The target was a thioredoxin-like fold domain-containing protein from Chitinophagaceae: MSFAELDWQMTKEKKYVVVYIRSKHCTYCLMQEAQLRKNSHLKLRLERDFYFVEGKAEEDSVIVFDHTAYGNPDPQNPRQVNDFVTVYGKDKEGMVGYPLWLYFDKNYRLLLRFYGLMPPENILKILDRISAVSGEQ

The starting binder was a nanobody of 118 residues: QVQLQESGGGLVQAGGSLRLSCAGSGRTSGIDAMAWFRQAPGKEREFVSSIYFLLGVAVYRDSVKGRFTIARDNAANAVYLQMNSLKPEDTAVYYCAAADVRERRQYWGQGTQVTVSS

Computed backbone of the complex, before any changes:
């Protein structure tokens, strides 16, 4: 789903959120997306048990997330990233890697951040841990 | 309670234009966003566009960017969707939605049919 759809779904029913951000010209993103297409069990887990949001780092449209608007500060620069990535994607050294995997709780609080190609089995282990915790609601 | 009423749907030829309207009534003072969704037969409801009143921004589904414009009526809790360059794949029932973020409530209209013929 898109970020815009997420905002409306979270108003209706709160779930944990998984955000996948690709960049332009990202070989690991192409590989990750191929793995997601081939693994129907993982895709079903992401789409049924979570809100699964897919976006691009260079998004030039406004992203609304947790009642905050994130713009692209230089939309004429095709390599400029959206401020969503600047706020949520940077590590302690100010670096971002792609694909970007972000995990949020029901209140939009960031739980986990991972960079690069993630094996489907590792993604499933993360989802299983989150499902065990969220089932205690 | 908030009630939403859509209008402006109909039959139009491809390349044509339509303007949908949605008027809110009832306890509308807490509404801080309004949106359009659509549903084609046998498909899931999908997001089209929304407008956020306090943030002052509009967002669009990629497939309608540059063709559709959402705007607020300044005098009311009402919005319209200007749909230009319509395509057969835009054929759907269009639903208006409103959100009260503080109360965590959504309100939905009954929908208006848009049919785009080739």
């Amino acid at each position: 789903m898109s970020f815009a759809e997420l905002d409306w779904q979270m108003t209706k029913e709160k779930k944990y959120v998984v955000v996948y951000i690709r960049s332009k010209h990202c070989t690991y993103c192409l590989m990750q997306e191929a793995q997601l297409r081939k693994n129907s069990h993982l895709k079903l887990r992401l789409e049924r048990d979570f809100y699964f949001v897919e976006g691009k780092a260079e998004e030039d449209s406004v992203i609304v997330f947790d009642h905050t608007a994130y713009g692209n500060p230089d939309p004429q620069n095709p390599r400029q990233v959206n401020d969503f990535v600047t706020v949520y994607g940077k590590d302690k050294e100010g670096m971002v890697g792609y694909p970007l995997w972000l995990y949020f709780d029901k209140n939009y609080r960031l739980l986990l951040r991972f960079y690069g190609l993630m094996p489907p089995e590792n993604i499933l282990k993360i989802l299983d841990r989150i499902s065990a915790v969220s089932g205690e609601q | 309670q908030v009630q939403l009423q859509e209008s402006g749907g109909g039959l139009v030829q491809a390349g044509g234009s339509l303007r949908l309207s949605c008027a809110g009534s009832g306890r509308t003072s807490g509404i801080d966003a309004m949106a359009w969704f659509r549903q084609a037969p046998g498909k899931e409801r999908e997001f089209v566009s929304s407008i956020y009143f306090l943030l002052g921004v509009a967002v669009y589904r990629d497939s309608v960017k540059g063709r559709f414009t959402i705007a607020r009526d300044n005098a009311a809790n009402a919005v319209y969707l200007q749909m230009n360059s319509l395509k057969p794949e835009d054929t759907a029932v269009y639903y208006c939605a409103a959100a009260d973020v503080r109360e965590r409530r959504q309100y939905w209209g009954q929908g208006t049919q848009v049919t785009v013929s080739s």

Residues are numbered sequentially along each chain, without an antibody numbering scheme. All structures and binding effects were computed, and none was measured.

The site combined a helical stretch of the target, from Ala4 to Lys12, with a strand and loop region from Glu59 to Ala69. The target's Trp8 lay among the binder's Ala35, Phe37, Ser50, Ala97, Ala99 and Gln106. The nanobody's second binding loop, CDR2, met the target's Asp7, Val62 and Val64, while CDR3 reached Thr11, Lys12, Lys14 and His67. Each trial altered the best design so far, called the parent.

## Trial 1: position 54

When leucine 54 in the binder's CDR2 was changed to arginine, predicted binding went up. Neither side chain made steady contact with the target, so the contacts did not explain the gain, although a charged group generally suits an exposed position better than a hydrocarbon. This variant became the parent.

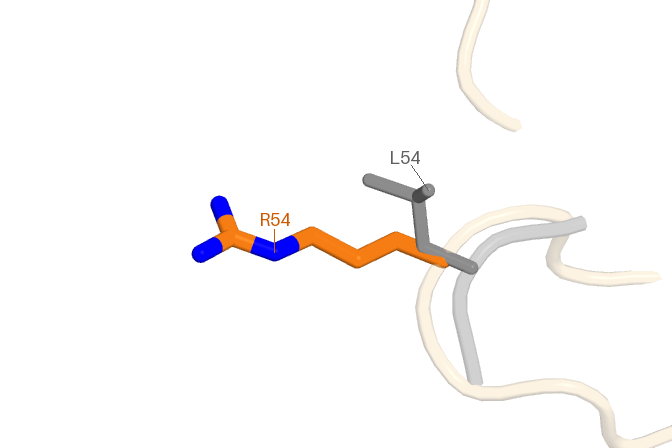
Leucine 54 to arginine, with no target residue near enough to draw; in the close-ups, old side chains are gray, new ones orange and target residues blue. These views use one predicted model apiece and draw its polar contacts as dashes; the discussion ignores those that don't recur across predictions.

## Trial 2: positions 59, 98 and 104

Changing valine 59 to leucine, alanine 98 to leucine and arginine 104 to tyrosine made modelled binding weaker. In CDR2, Leu59 extended its contacts from the target's Val62 to Ala4 and Val64. In CDR3, position 98 still only grazed Trp8, and Tyr104 lay against Lys14 without arginine's like charge. However, the binder's Tyr52 lost its packing on Asp7. No single change could be blamed, and the parent was kept.

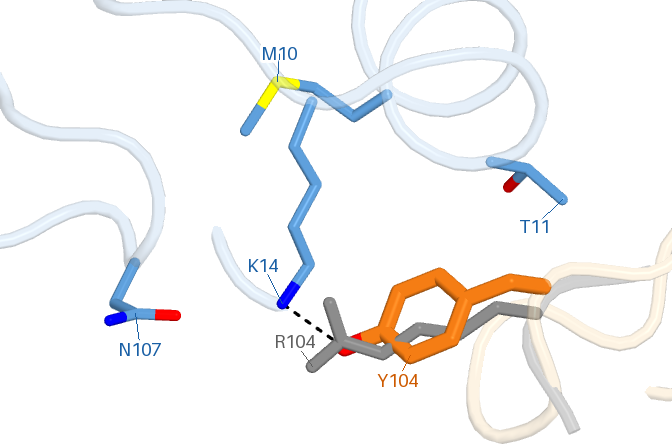
Arginine 104 to tyrosine, with the target's Met10, Thr11, Lys14 and Asn107.

## Trial 3: positions 52, 101 and 106

Swapping tyrosine 52 to leucine, valine 101 to lysine and glutamine 106 to leucine left a far weaker predicted binder, with no reliable placement on the target. In the parent, Tyr52 had hydrogen-bonded to the target's Asp7, Val101 had rested against His67, and Gln106 had hydrogen-bonded to the Trp8 backbone. Leucine side chains could form neither bond, which may have contributed. The changes were dropped.

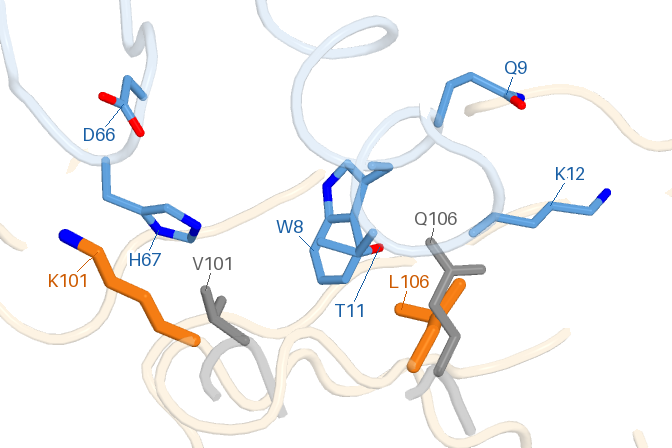
Glutamine 106 to leucine and valine 101 to lysine, with the target's Trp8, Thr11, Lys12 and His67.

## Trial 4: position 57

With valine 57 changed to isoleucine, binding was expected to be much poorer. This CDR2 valine had touched the target's Val62 and Ala69. Isoleucine kept only Val62, and the binder's nearby Leu55 lost contact with His67. The cost of one extra carbon suggested a close fit that a larger side chain disturbed. Valine was retained.

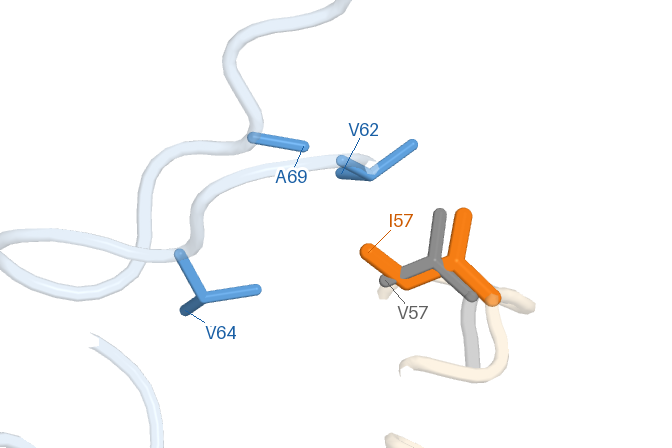
Valine 57 to isoleucine, with the target's Val62, Val64 and Ala69.

## Trial 5: positions 52, 99 and 101

Introduced together, tyrosine 52 to phenylalanine, alanine 99 to threonine and valine 101 to isoleucine severely compromised predicted affinity. The modelled complex was too uncertain to assign contacts. Phenylalanine lacked the hydroxyl available for bonding to the target's Asp7, while the other changes added bulk beside Trp8 and His67. Any of these could have mattered, and none was kept.

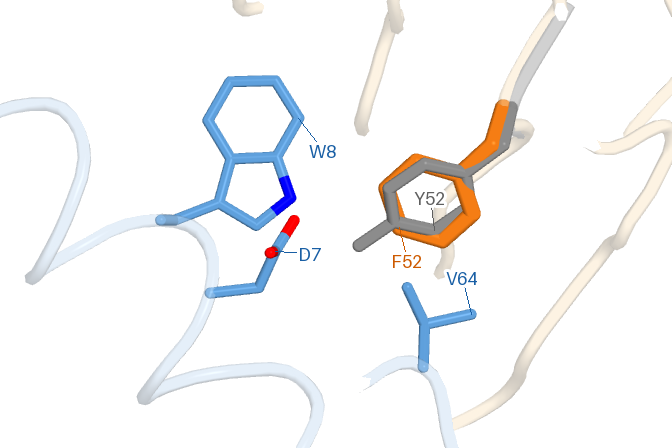
Tyrosine 52 to phenylalanine, laid onto the parent's pose, with the target's Asp7, Trp8 and Val64.

## Trial 6: position 105

When arginine 105 in CDR3 was changed to lysine, computed binding stayed about level. Both residues only brushed the target's Thr11, and both carried a positive charge, so the interface had little reason to distinguish them. The parent remained in place.

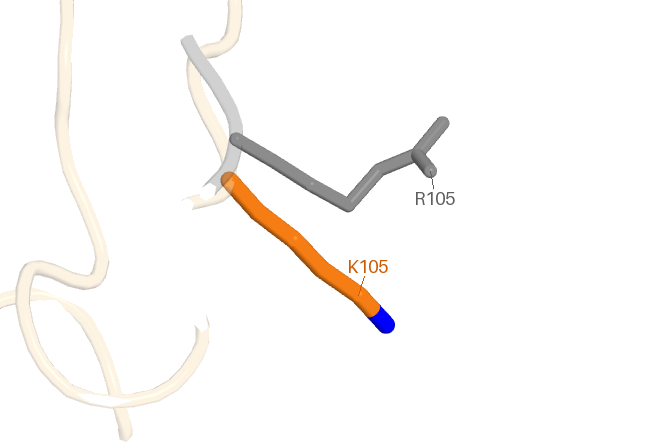
Arginine 105 to lysine, with no target residue near enough to draw.

## Trial 7: position 55

Changing leucine 55 to proline made predicted binding weaker. The leucine had reached from CDR2 to the target's Val64 and His67, whereas proline merely grazed Ala69. Its short ring probably covered less of this surface and may also have constrained the loop. Leucine stayed.

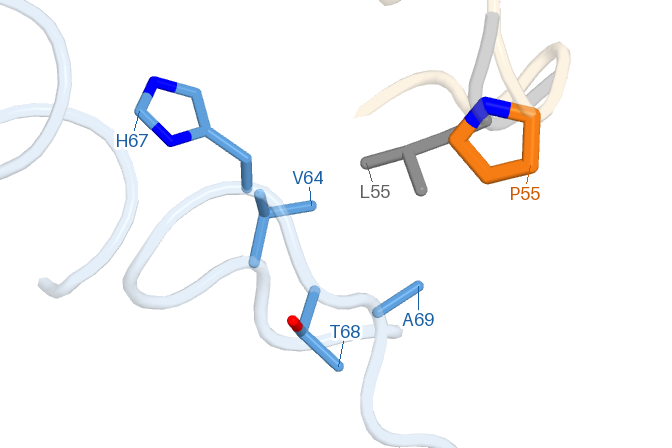
Leucine 55 to proline, with the target's Val64, His67, Thr68 and Ala69.

## Trial 8: positions 52, 59 and 106

Swapping tyrosine 52 to histidine, valine 59 to isoleucine and glutamine 106 to asparagine left a much weaker binder in the model, and one that docked differently. His52 lay against the target's Ala69 instead of Asp7 and Val64. Ile59 moved from Val62 to Val64, His67 and Thr68, and the shorter Asn106 made no lasting contact. The new contacts evidently did not make up for those lost, including the hydrogen bonds to Asp7 and Trp8. The variant was set aside.

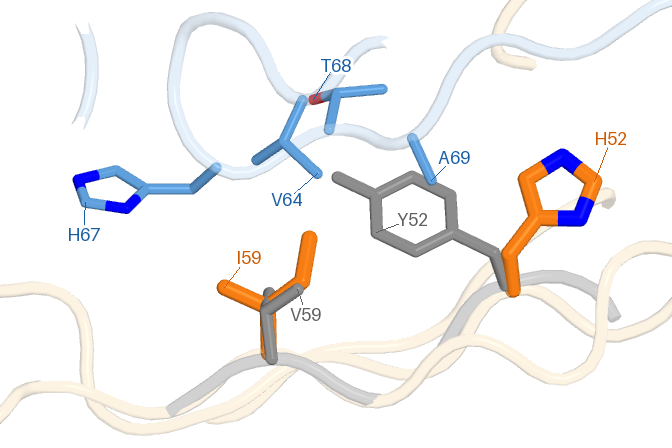
Valine 59 to isoleucine and tyrosine 52 to histidine, with the parent laid onto the new pose, beside the target's Val64, His67, Thr68 and Ala69.

## Trial 9: position 104

With arginine 104 changed to glycine, binding was expected to be comparable. Arginine had packed against the target's Lys14 while bringing two positive charges together. Glycine removed both the packing and the repulsion, perhaps in an even trade, and only skimmed Thr11. The parent was unchanged.

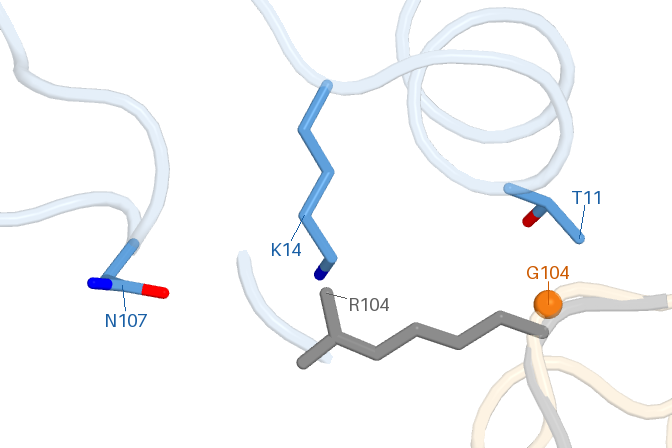
Arginine 104 to glycine, with the target's Thr11, Lys14 and Asn107.

## Trial 10: positions 50, 55, 57 and 104

Together, serine 50 to aspartate, leucine 55 to phenylalanine, valine 57 to proline and arginine 104 to serine sharply reduced predicted affinity. No dependable binding arrangement emerged. In the parent's arrangement, Asp50 would have put a charge against the target's Trp8, while Phe55 and Pro57 would have reshaped the surface facing Val62, Val64 and His67. These seemed likelier causes than the loss of Arg104, which had proved dispensable. All were discarded.

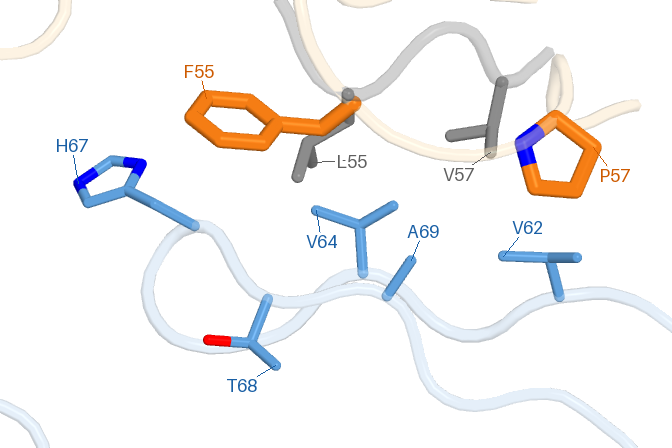
Leucine 55 to phenylalanine and valine 57 to proline, laid onto the parent's pose, with the target's Val62, Val64, His67 and Ala69.

## Trial 11: position 106

When glutamine 106 in CDR3 was changed to glutamate, predicted binding went down. Glutamate kept contact with the target's Lys12 but lost the packing on Thr11 and the hydrogen bond to the Trp8 backbone. A carboxylate cannot donate a hydrogen bond as an amide can, and its charge was probably costly this close to the helix. No salt bridge to Lys12 appeared in compensation, and glutamine was kept.

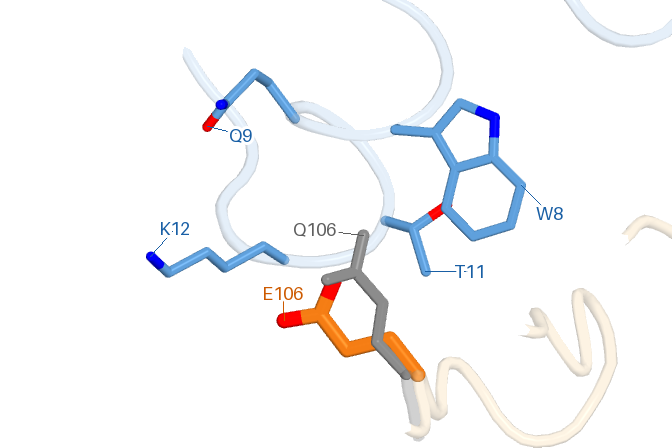
Glutamine 106 to glutamate, with the target's Trp8, Gln9, Thr11 and Lys12.

## Trial 12: positions 97, 104 and 105

Changing alanine 97 to glutamine, arginine 104 to valine and arginine 105 to methionine, all in CDR3, made computed binding far weaker and left the binder's placement unresolved. Ala97 had lain directly against the target's Trp8, whereas the other two positions had each tolerated a substitution. Crowding of the tryptophan by glutamine was therefore plausible, though not tested alone. The parent stood.

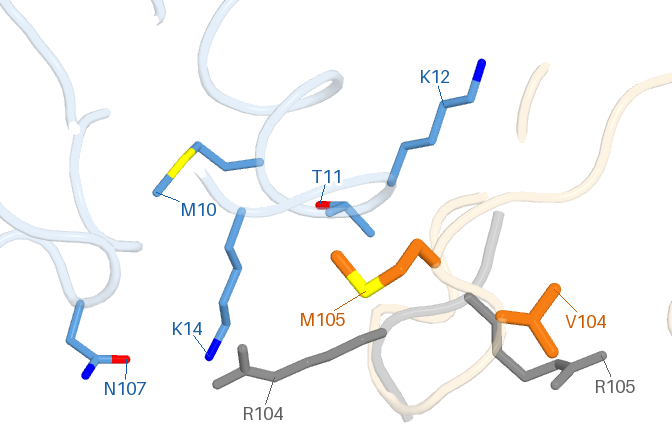
Arginine 104 to valine and arginine 105 to methionine, laid onto the parent's pose, with the target's Thr11, Lys12 and Lys14.

## Trial 13: positions 50, 52 and 57

Swapping serine 50 to alanine, tyrosine 52 to glycine and valine 57 to leucine left a far poorer predicted binder, with no trustworthy model of the complex. Alanine removed a hydroxyl beside the target's Trp8, and glycine removed the entire side chain that had spanned Asp7 and Val64. Leucine enlarged position 57, where isoleucine alone had been costly. These CDR2 changes were not carried forward.

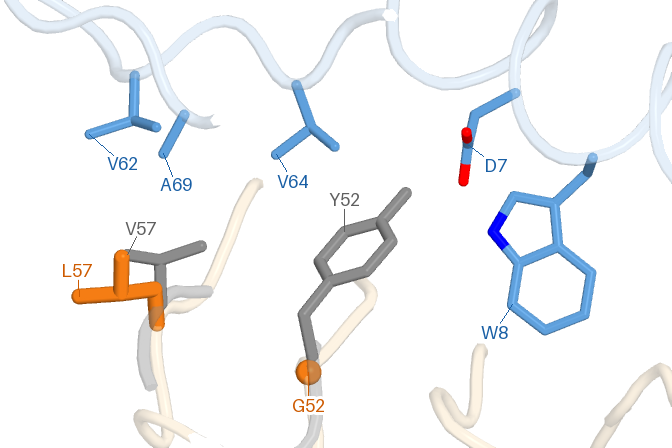
Valine 57 to leucine and tyrosine 52 to glycine, laid onto the parent's pose, with the target's Asp7, Trp8, Val62 and Val64.

## Trial 14: positions 50, 53 and 104

With serine 50 changed to threonine, phenylalanine 53 to leucine and arginine 104 to glycine, binding was expected to be better. Thr50 kept the packing on the target's Trp8 and added a hydrogen bond to it, although the binder's Tyr52 no longer packed against Asp7. Position 53 had no steady contact before or after, and Gly104 again gave up Lys14. Since glycine alone had been neutral, the gain probably involved the CDR2 changes, which were not separated. All three entered the new parent.

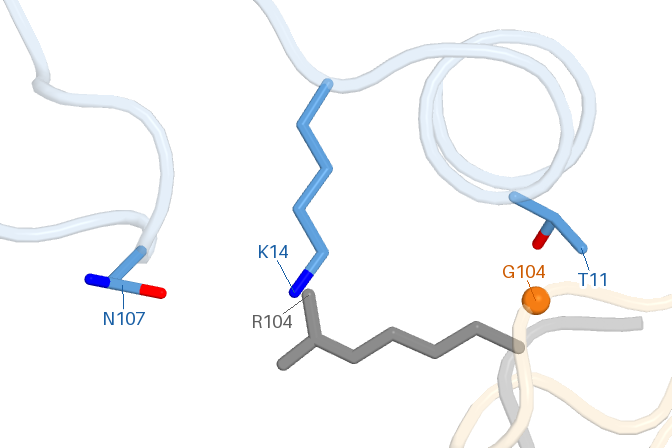
Arginine 104 to glycine, with the target's Thr11, Lys14 and Asn107.

## Trial 15: positions 33, 50, 101 and 103

Introduced together, alanine 33 to isoleucine, threonine 50 to serine, valine 101 to serine and glutamate 103 to arginine improved predicted affinity. In CDR1, Ala33 had scarcely reached the target's Trp8, but Ile33 packed against both Trp8 and His67. Ser101 exchanged valine's His67 contact for a hydrogen bond to Thr11. Ser50 gave up the bond to Trp8 and only brushed Ala4, while position 103 stayed clear of the target.

Elsewhere, the binder's Tyr52 gained packing on Asp7 and His67, and Val59 on Val64, while Leu55 lost Val64 and Gln106 lost Thr11. Ile33 may have covered His67 as Ser101 engaged the helix, but no change was isolated. This variant became the parent.

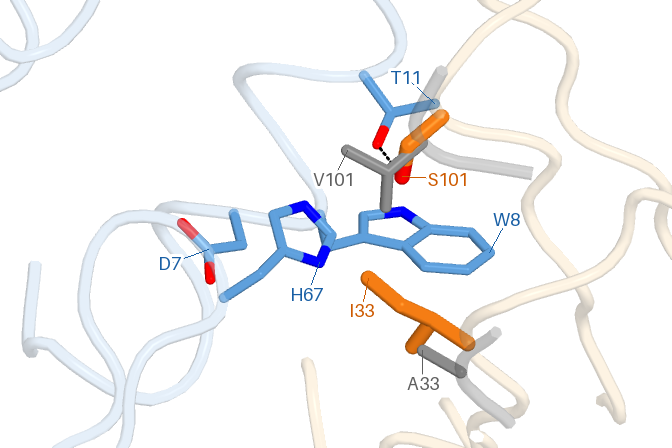
Alanine 33 to isoleucine and valine 101 to serine, with the target's Asp7, Trp8, Thr11 and His67.

## Trial 16: positions 56, 102, 105 and 106

When glycine 56 was changed to aspartate, arginine 102 to lysine, arginine 105 to lysine and glutamine 106 to isoleucine, predicted binding held about steady. Positions 56 and 102 made no lasting target contact, and 105 still only grazed Thr11. Ile106 lost the hydrogen bond to the Trp8 backbone but packed against Trp8, Thr11 and Lys12, while the binder's Ala99 lost Thr11. Broader packing may have offset the missing bond. The parent was retained.

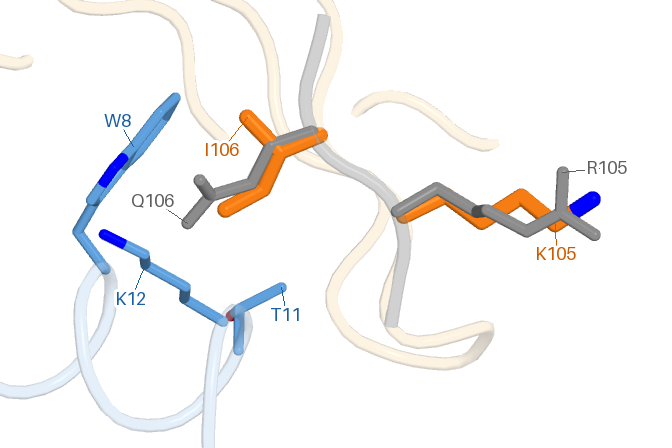
Glutamine 106 to isoleucine and arginine 105 to lysine, with the target's Trp8, Thr11 and Lys12.

## The resulting design

The best design came from trial 15: QVQLQESGGGLVQAGGSLRLSCAGSGRTSGIDIMAWFRQAPGKEREFVSSIYLRLGVAVYRDSVKGRFTIARDNAANAVYLQMNSLKPEDTAVYYCAAADSRRGRQYWGQGTQVTVSS

It differed from the start by Ile33, Leu53, Arg54, Ser101, Arg103 and Gly104. Its predicted binding was far better, and its interface was modelled with confidence.

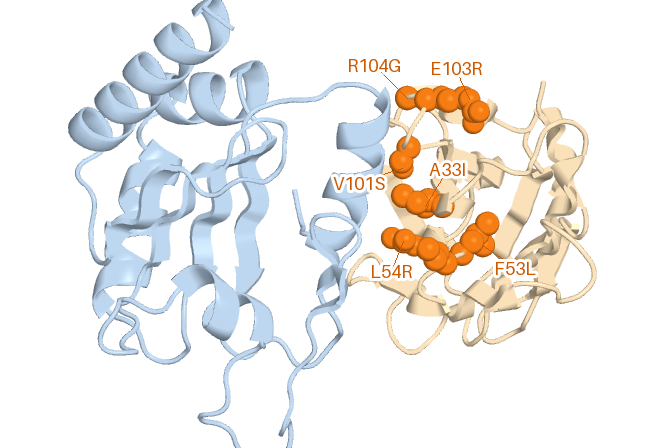
The final complex, with the target pale blue, the binder pale orange and side chains differing from the start as orange spheres.

## What the target asked of a binder

The predictions favored a nonpolar enclosure for the target's Trp8, formed by the binder's small Ala35, Ala97 and Ala99 and larger Ile33, Phe37 and Trp108. Around it, Tyr52 bonded to Asp7 and packed against Val64 and His67, and the small, polar Ser101 bonded to Thr11. Gln106 bonded to the Trp8 backbone, although isoleucine was tolerated in combination. Compact valines at 57 and 59 covered Val62, Val64 and Ala4. From the framework, Phe47 lay against Ala4 and Glu5, and Lys65 paired with Glu59 and bonded to Ser61. Serine or threonine served at 50, while peripheral positions 104 and 105 accepted glycine and lysine, respectively.

The predictions disfavored isoleucine at 57, proline at 55 and glutamate at 106, each tested alone. Every variant that replaced Tyr52, enlarged Ala97 or Ala99, or put a charge at 50 also fared much worse, though always alongside other changes.